Researcher: The target is the osmoprotectant transport system ATP-binding protein from Cytophagales, possibly a single domain of it: MDPLVLEHVYHTYNGQPALSDVSLRFHEKKITAVVGRSGSGKSTLLQVLNGMLRPGQGKVFFQGQPFDYSRAAALRLQMGYVIQGIGLFPHLTVAQNILINTRLQRSTSGADSLARMHLLMQLMNLPEAYGKKYPHELSGGEQQRVGICRALLPNPTVLLMDEPLGALDSITREDIQREILQLQQSEQRTVVIITHNPQEALALGDYIVVLEAGKVLQYDTKENVLKSPANALVERLTTTRSV

The starting binder is a nanobody, numbered sequentially along its chain: QVQLVESGGGLVQAGGSLRLSCAVSGRTFSVNTVGWFRQAPGKEREFVAGISWRDGSSYVADSAKGRFTISRDNAKNSVYLQMDSLKPEDTALYYCAATIFTYSPSSPDEDNYDYWGQGTQVTVSS

This is the structural model for those sequences.
């Protein structure tokens, strides 16, 4: 079952279209990468997916059921979220940041949470001793790895990643891309990655969504988007250039 | 719900032509893409052609390019597959399929299509 489904979703801000007729399924246990330029509607789409925004028209389904916006906070606990930029609490240790969401859940034991934290830290190449460090003692890449561990600690059905690699140097970005792919092989889940960078989308995505001016220009497997781009804009965005 | 009914199959000699029809009913306003697939005996089902319900853009798979044309008539809620220069290897059960999601008409993966017809047999004699 695909855990996130949008049917004919529209949204406007002050009469300006932000999403126009968006109909997408986020395939179970696959990475879907949404690529688009500034103003494409990527941020609005992400807010629809995480329940922060009820679209003006259309339907949104989570695990086969319509979103219950009266219980949006409880629904978001079933989703992991990696925010743009560094969103760690500076006064909390790495371990405290990773475990922050367990304070909101009643069904998870403390011992199970610690074991999972250590597993996730190992998978993301964070030394166990780093659990006592504070965010200012980490590189930007290490902080981003902590943010990913935090999002995955509750073992969510869906992981939403907003520009997860945008502020990183090229070497660190490639390392974390490999770690995300290895993590996906170990713990298959539905992942949605929002990015402005077509090369990141092609590196990570099983499925590609090309979004422009609030509209889906193409939605398909990475292989088909590359083989059969829907128009010249998609072809330009997905073509590797040395310039 | 969306329902699909194929028609127009039959027996034709090699080099001949046949036109298949796919009647789409139910929540037709929800349909984004309609595709044709075929399955020859003992083979996997394969993509033949697709068309966007919304803007009419279309794609024909390499095996049929230049010989098959896909079109739509939104007033009749129908999609057509015009098959020209038919060959014995075109013999198959032809299925119409639809998705409400915004897949490209070139999308070859049958798992992207949620609604399927029963199929219509096309037999091309040598």
């Amino acid at each position: 079952m695909d855990p996130l489904v949008l049917e004919h979703v529209y949204h406007t801000y002050n009469g300006q279209p932000a999403l126009s007729d968006v109909s997408l399924r986020f395939h179970e246990k696959k990475i879907t990468a949404v690529v688009g330029r500034s103003g494409s509607g990527k941020s609005t789409l992400l807010q629809v997916l995480n329940g922060m925004l009820r679209p003006g028209q259309g339907k949104v389904f989570f695990q086969g059921q319509p979103f219950d916006y009266s219980r949006a906070a409880a629904l978001r606990l079933q989703m992991g979220y990696v925010i743009q930029g560094i969103g760690l609490f500076p006064h909390l240790t790495v371990a405290q940041n990773i475990l922050i969401n367990t304070r909101l859940q009643r069904s998870t034991s403390g011992a199970d949470s610690l074991a999972r934290m250590h597993l996730l830290m190992q998978l993301m190449n964070l030394p166990e001793a780093y659990g006592k460090k504070y965010p200012h003692e980490l590189s930007g890449g290490e902080q981003q790895r902590v943010g990913i561990c935090r999002a995955l600690l509750p073992n969510p059905t869906v992981l939403l990643m907003d520009e997860p690699l945008g502020a990183l140097d090229s070497i660190t970005r490639e390392d974390i891309q490999r770690e995300i792919l290895q993590l996906q092989q170990s713990e298959q889940r539905t992942v949605v990655i929002i990015t402005h960078n077509p090369q990141e989308a092609l590196a990570l995505g099983d499925y590609i969504v090309v979004l422009e001016a609030g509209k889906v220009l193409q939605y398909d497997t990475k292989e088909n988007v590359l083989k059969s781009p829907a128009n010249a804009l998609v072809e330009r965005l997905t073509t590797t250039r040395s310039v | 719900q969306v329902q699909l009914v194929e028609s127009g199959g039959g027996l034709v000699q090699a080099g001949g032509s046949l036109r298949l029809s796919c009647a789409v009913s139910g929540r037709t306003f929800s349909v984004n893409t309609v595709g044709w697939f075929r399955q020859a005996p003992g083979k996997e089902r394969e993509f033949v052609a697709g068309i966007s319900w919304r803007d009419g853009s279309s794609y024909v798979a390499d095996s049929a390019k230049g010989r098959f044309t896909i079109s739509r008539d939104n007033a009749k809620n129908s999609v057509y597959l015009q098959m020209d220069s038919l060959k014995p290897e075109d013999t198959a059960l032809y299925y119409c399929a639809a998705t409400i999601f915004t897949y490209s008409p070139s999308s070859p993966d049958e798992d992207n299509y949620d609604y399927w017809g029963q199929g219509t047999q096309v037999t091309v004699s040598s």

Modeller: Every structure and effect described here is an unverified prediction from a structural model, not a measurement.

Researcher: Do p.Arg27Val, p.Phe101Leu and p.Pro108Leu together weaken or strengthen predicted binding?

Modeller: They weaken it greatly, so the starting design remains the parent. There, CDR1's Arg27 sits near the like-charged target Lys59. In CDR3, Phe101 rests on target Val5, Ser23, Leu24 and Arg25, and Pro108 lies against target Asn224. The candidate has no reliable placement on the target, and any of the three substitutions could be responsible.

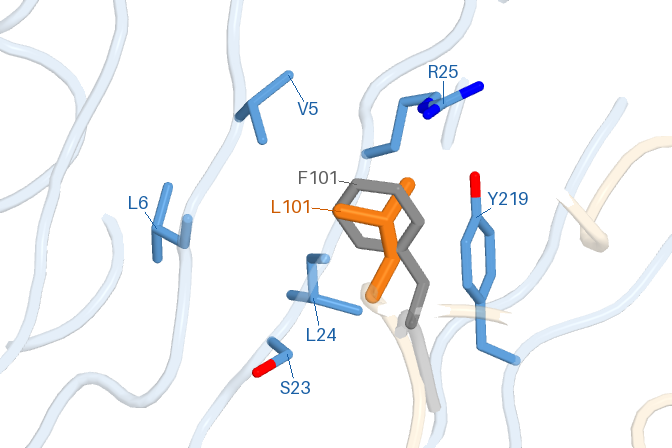
The p.Phe101Leu site, with the old side chain gray, the new one orange, and target residues including Val5, Ser23, Leu24 and Arg25 blue. Dashes in these pictures mark polar contacts in a single prediction; the text follows the consensus of the predictions, so the two can differ.

Researcher: Is a candidate with p.Asn32Asp, p.Ser104Lys and p.Ser106Thr predicted to bind worse than the parent?

Modeller: Yes, far worse. The original residues only graze the target: CDR1's Asn32 at His8 and Ser23, CDR3's Ser104 at Gln218, Tyr219 and Asp220, and Ser106 at Asn224 and Ser228. New charges or added bulk may be hard to accommodate, but the modelled complex is too uncertain to tell.

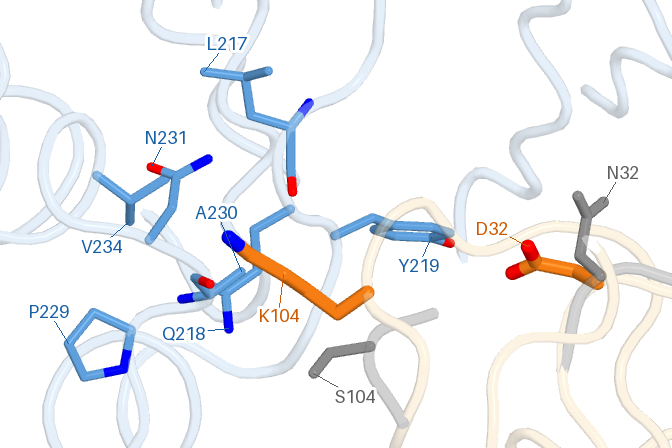
The p.Asn32Asp and p.Ser104Lys substitutions laid onto the parent's pose, with target residues including Leu217, Gln218 and Tyr219.

Researcher: How does the prediction class p.Asp109Asn: stronger binder, weaker binder or no change?

Modeller: Stronger binder, and it becomes the parent. In CDR3, Asp109 brushes target Tyr207, while Asn109 makes no lasting contact. The substitution removes a negative charge at nearly the same size, but the contacts don't explain the gain.

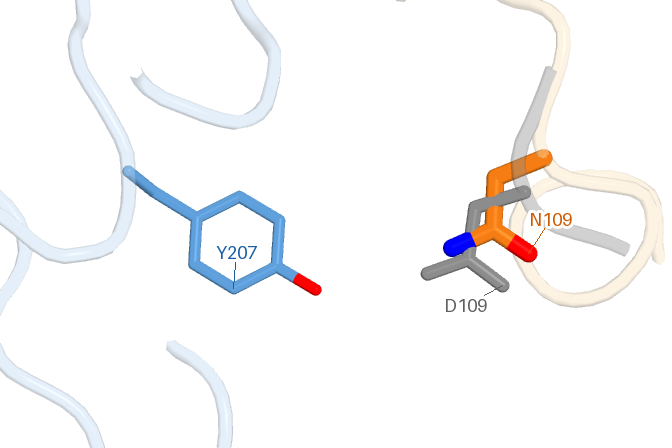
The p.Asp109Asn site with target Tyr207.

Researcher: Is modelled binding up, down or flat after p.Ile100Gly, p.Tyr103Trp and p.Pro108Arg?

Modeller: Down sharply. The parent's Ile100 leans on target Glu7 and its Pro108 on Asn224, while its Tyr103 hydrogen-bonds to target Arg25, His27 and Tyr219 and packs against that tyrosine. Glycine removes a side chain, tryptophan trades the hydroxyl for a larger ring system, and arginine replaces a rigid residue with a long, charged one. No dependable pose emerges, and their effects can't be separated.

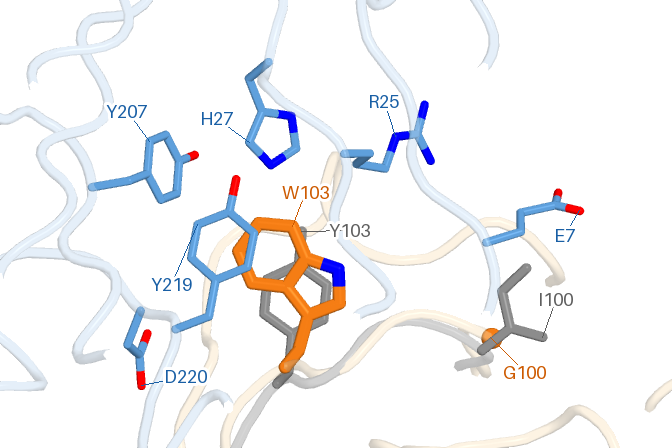
The p.Tyr103Trp and p.Ile100Gly sites, with target residues including Glu7, Arg25, His27 and Tyr219.

Researcher: Are p.Phe29Leu, p.Phe101Val and p.Tyr103Ile expected to hurt the interaction?

Modeller: Yes, they likely hurt it badly. CDR1's Phe29 only skims target His8, but Phe101 covers the strand surface around target Leu24, and Tyr103 bonds to target Arg25, His27 and Tyr219. All three aromatic rings give way to smaller aliphatic groups, and the candidate finds no convincing fit. Which loss matters is unresolved.

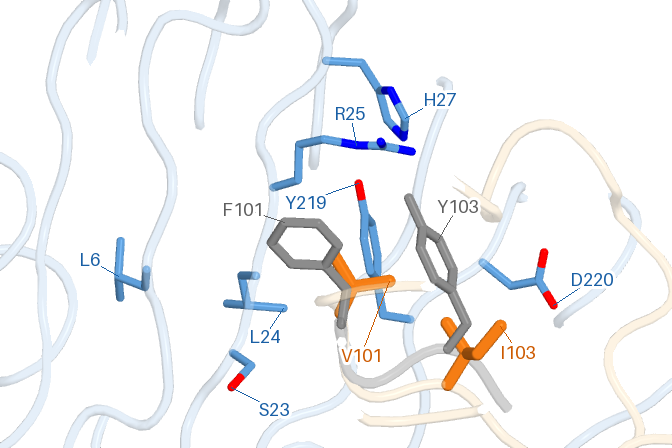
The p.Phe101Val and p.Tyr103Ile sites, with target residues including Leu24, Arg25, His27 and Tyr219.

Researcher: Does p.Phe101Leu alone weaken or strengthen predicted binding?

Modeller: It weakens it greatly. Phenylalanine spans target Val5, Ser23, Leu24 and Arg25, whereas with leucine the nanobody has no reliable pose. Leucine is also hydrophobic, so I infer that this surface needs the size and flat shape of the ring. This substitution could be enough to account for the first candidate's result.

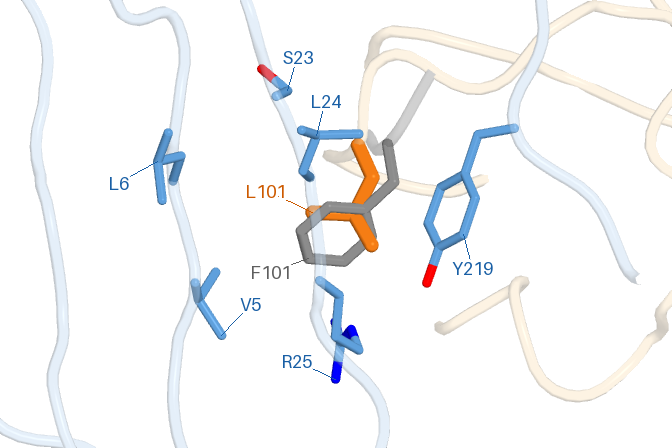
The p.Phe101Leu site, with target residues including Val5, Ser23, Leu24 and Arg25.

Researcher: Is the candidate with p.Arg54Gln, p.Phe101His and p.Asp111Met a worse predicted binder than the parent?

Modeller: Yes, much worse. Glutamine cannot keep the salt bridge from CDR2's Arg54 to target Asp21. Histidine offers a smaller, more polar ring at 101, and methionine replaces CDR3's Asp111, which has a backbone hydrogen bond to target Arg25. Position 101 is a reasonable suspect, but the pose is uncertain and the other substitutions may contribute.

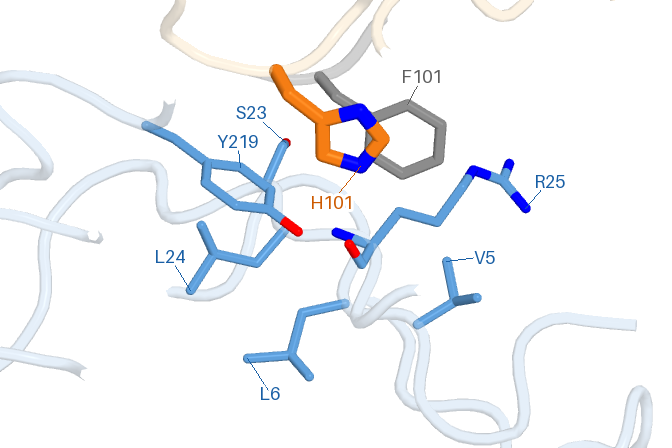
The p.Phe101His site, with target residues including Val5, Ser23, Leu24 and Arg25.

Researcher: Where does p.Ser52Asn fall in the predictions: stronger, weaker or no change?

Modeller: Essentially no change, so the parent stays. Neither serine nor asparagine at this CDR2 position keeps contact with the target, which probably explains why a slightly larger polar group matters so little.

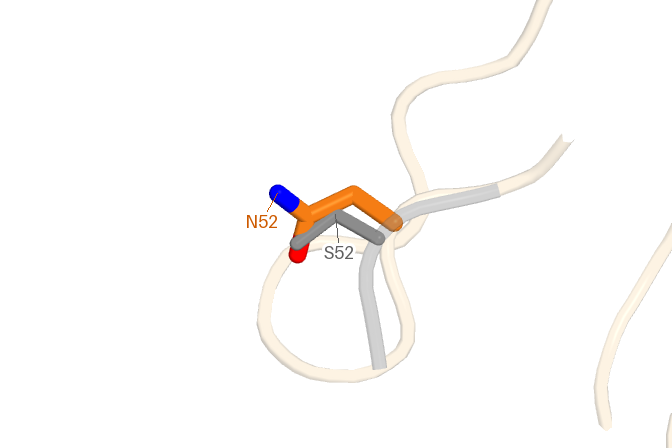
The p.Ser52Asn site, with no target residue close enough to be drawn.

Researcher: Up, down or flat: predicted binding after p.Tyr103Ile alone?

Modeller: About flat, and it isn't carried forward. Isoleucine loses tyrosine's hydrogen bonds to target Arg25, His27 and Tyr219 but still packs against Tyr219. Elsewhere, the binder's Arg27 gains a salt bridge to target Glu7. Either those hydrogen bonds add little or the new bridge compensates. The earlier drop involving p.Tyr103Ile therefore probably depends on the accompanying substitutions.

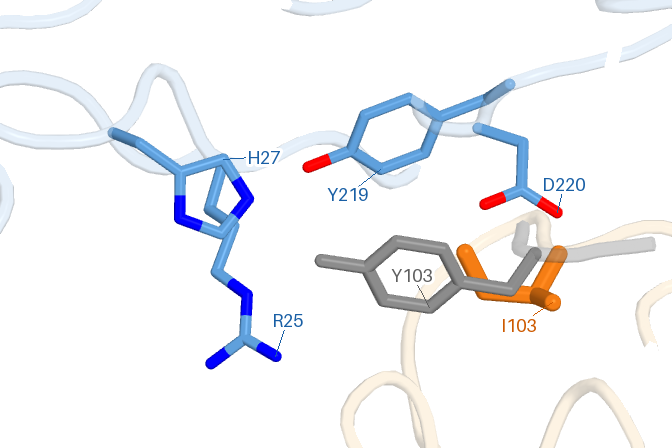
The p.Tyr103Ile site with target Arg25, His27, Tyr219 and Asp220.

Researcher: Is p.Ser104His expected to harm the interaction?

Modeller: No, it probably stays about the same, and the parent keeps serine. Ser104 lightly touches target Gln218, Tyr219 and Ala230, while histidine settles against Ala230. There seems to be room for a ring, but the added packing brings no clear benefit.

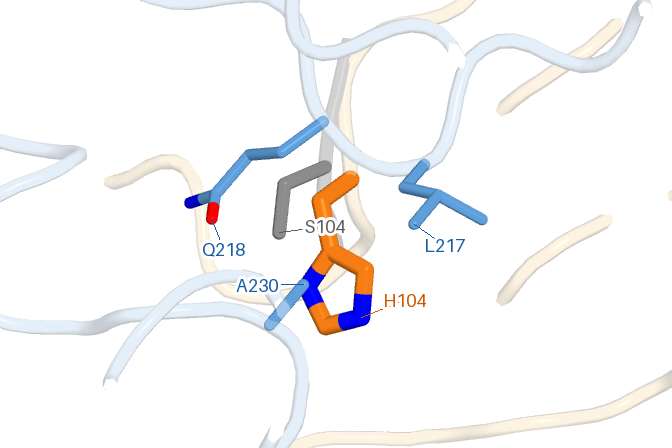
The p.Ser104His site with target Leu217, Gln218 and Ala230.

Researcher: Do p.Phe29Ser, p.Ser30Asp and p.Thr102Asn weaken or strengthen modelled binding?

Modeller: They strengthen it greatly, and all three enter the parent. In CDR1, Ser29 gives up phenylalanine's faint contact with target His8, while Asp30 keeps the backbone hydrogen bond to His8 and adds packing against it.

In CDR3, Thr102 pairs backbone to backbone with target Ser23, makes a further hydrogen bond to that backbone and packs against target Val216. Asn102 keeps all this, packs against Ser23 and also bonds to the backbone of target Asp21. Its amide reaches farther than threonine's hydroxyl, which may suit the exposed strand edge. The binder's Ser104 gains backbone pairing with target Tyr219, while its Asn112 loses a hydrogen bond to target Asp220. This candidate alone can't apportion the credit.

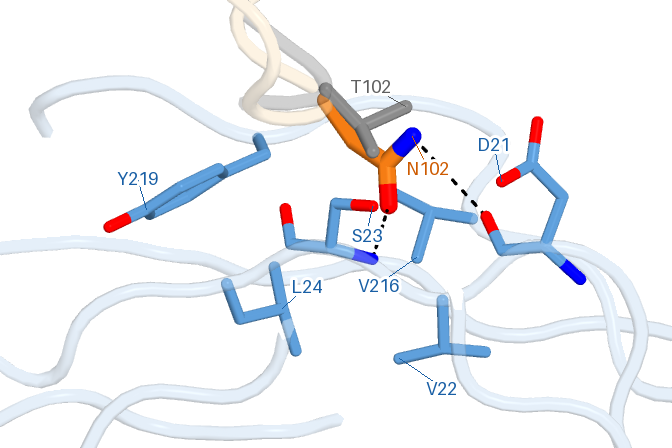
The p.Thr102Asn site, with target residues including Asp21, Ser23 and Val216.

Researcher: Is a candidate with p.Phe101Tyr, p.Tyr103Val and p.Asn112Lys expected to bind worse than this parent?

Modeller: Yes, far worse. Tyr101 covers the same target residues as phenylalanine. Val103, however, loses tyrosine's hydrogen bonds and its packing on target Arg25, and scarcely reaches target Tyr219. Lys112 lies against target Tyr207 and Asp220 in place of asparagine's backbone bond to Arg25. The binder's Ser104 also loses its pairing with Tyr219. CDR3 seems less well seated, though no single substitution can be blamed.

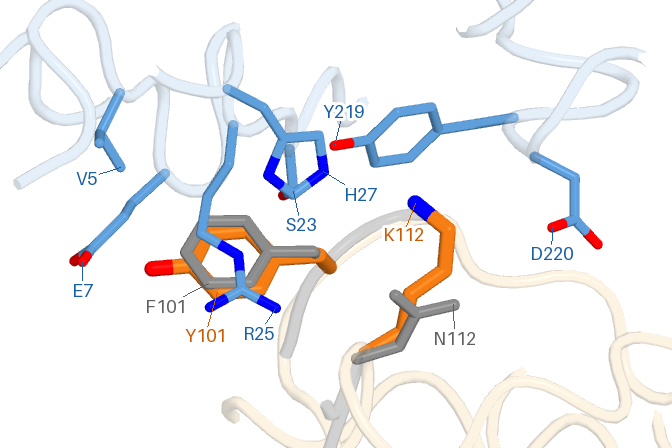
The p.Phe101Tyr and p.Asn112Lys sites, with target residues including Val5, Ser23, Arg25 and Asp220.

Researcher: Is p.Pro108Gly predicted to give a stronger binder, a weaker one or no change?

Modeller: A weaker binder. Proline packs against Asn224 on a target helix, which glycine hardly touches. Proline also restricts the backbone, so the cost may combine lost packing with a floppier CDR3. The parent keeps Pro108.

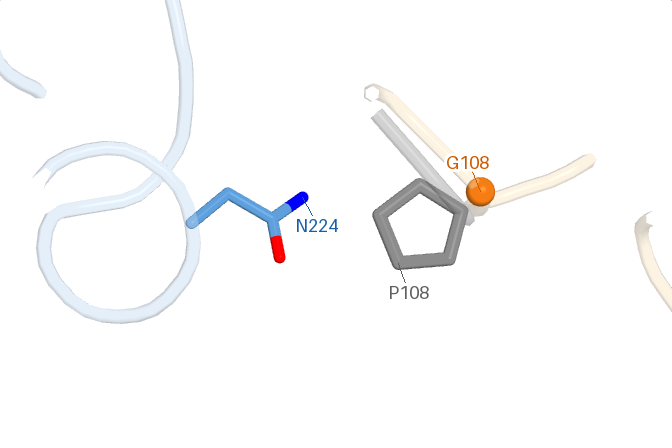
The p.Pro108Gly site with target Asn224.

Researcher: Does computed binding go up, down or stay flat with p.Phe101Met?

Modeller: Down, by a large margin. Methionine still lies against target Ser23, Leu24 and Arg25 but loses Val5. The binder's Tyr103 also stops packing on Arg25, and its Ser104 loses the backbone pairing with target Tyr219. As with leucine, a hydrophobic chain seems unable to replace the rigid ring, which may also help position the neighbouring loop residues.

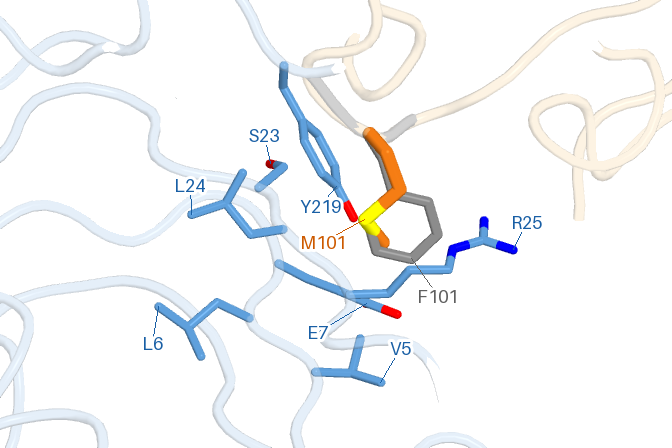
The p.Phe101Met site, with target residues including Val5, Ser23, Leu24 and Arg25.

Researcher: Is p.Asn102Thr predicted to hurt the interaction?

Modeller: Yes, it likely hurts it severely. Restoring threonine keeps the hydrogen bonds to target Ser23 and the contact with Val216, but loses the bond to Asp21's backbone and the packing on Ser23. The binder's Tyr103 no longer packs on target Arg25, and its Ser104 no longer pairs with Tyr219, although its Asn112 regains the bond to target Asp220. Because Ser29 and Asp30 remain, this isolates Asn102 as an important part of the earlier gain, and the parent keeps it.

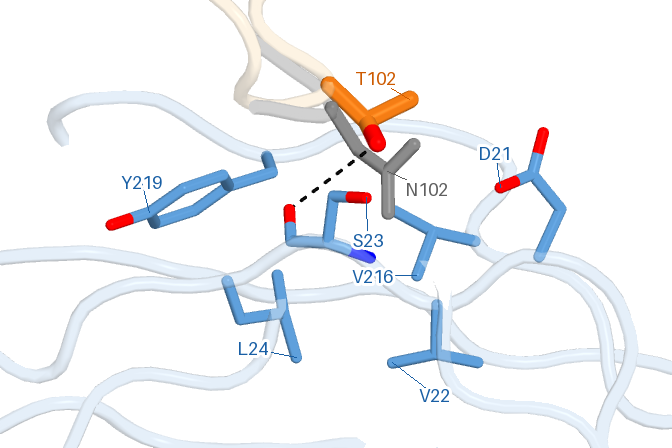
The p.Asn102Thr site, with target residues including Asp21, Ser23 and Val216.

Researcher: Which design is best overall?

Modeller: The one carrying p.Phe29Ser, p.Ser30Asp, p.Thr102Asn and p.Asp109Asn. It has a confidently modelled interface and is predicted to bind far better than the start: QVQLVESGGGLVQAGGSLRLSCAVSGRTSDVNTVGWFRQAPGKEREFVAGISWRDGSSYVADSAKGRFTISRDNAKNSVYLQMDSLKPEDTALYYCAATIFNYSPSSPNEDNYDYWGQGTQVTVSS

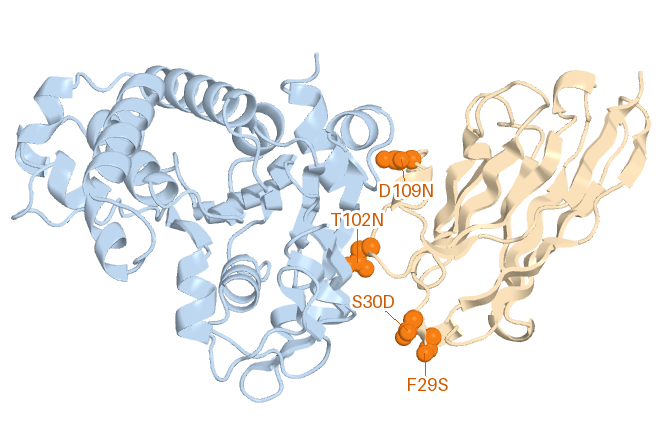
The whole final complex, with the target pale blue, the binder pale orange, and side chains that differ from the start as orange spheres.

Researcher: What does this target want from a binder?

Modeller: The predictions favor a CDR3 fitted closely to the target's strands. That means phenylalanine at 101 over target Val5, Ser23, Leu24 and Arg25, asparagine at 102 bonding to the backbone of Asp21 and Ser23, and proline at 108 against Asn224. Neutral asparagine is preferred to aspartate at 109, for unclear reasons.

Around that core, the best design pairs Ser104's backbone with target Tyr219, sets Asp30 against His8, and forms salt bridges from Arg54 to target Asp21 and from Asp114 to target Arg25, though their separate contributions are unknown. There is some latitude elsewhere: asparagine at 52, isoleucine at 103 and histidine at 104 are each tolerated in an earlier parent. The predictions argue most clearly against leucine or methionine at 101, threonine at 102 and glycine at 108.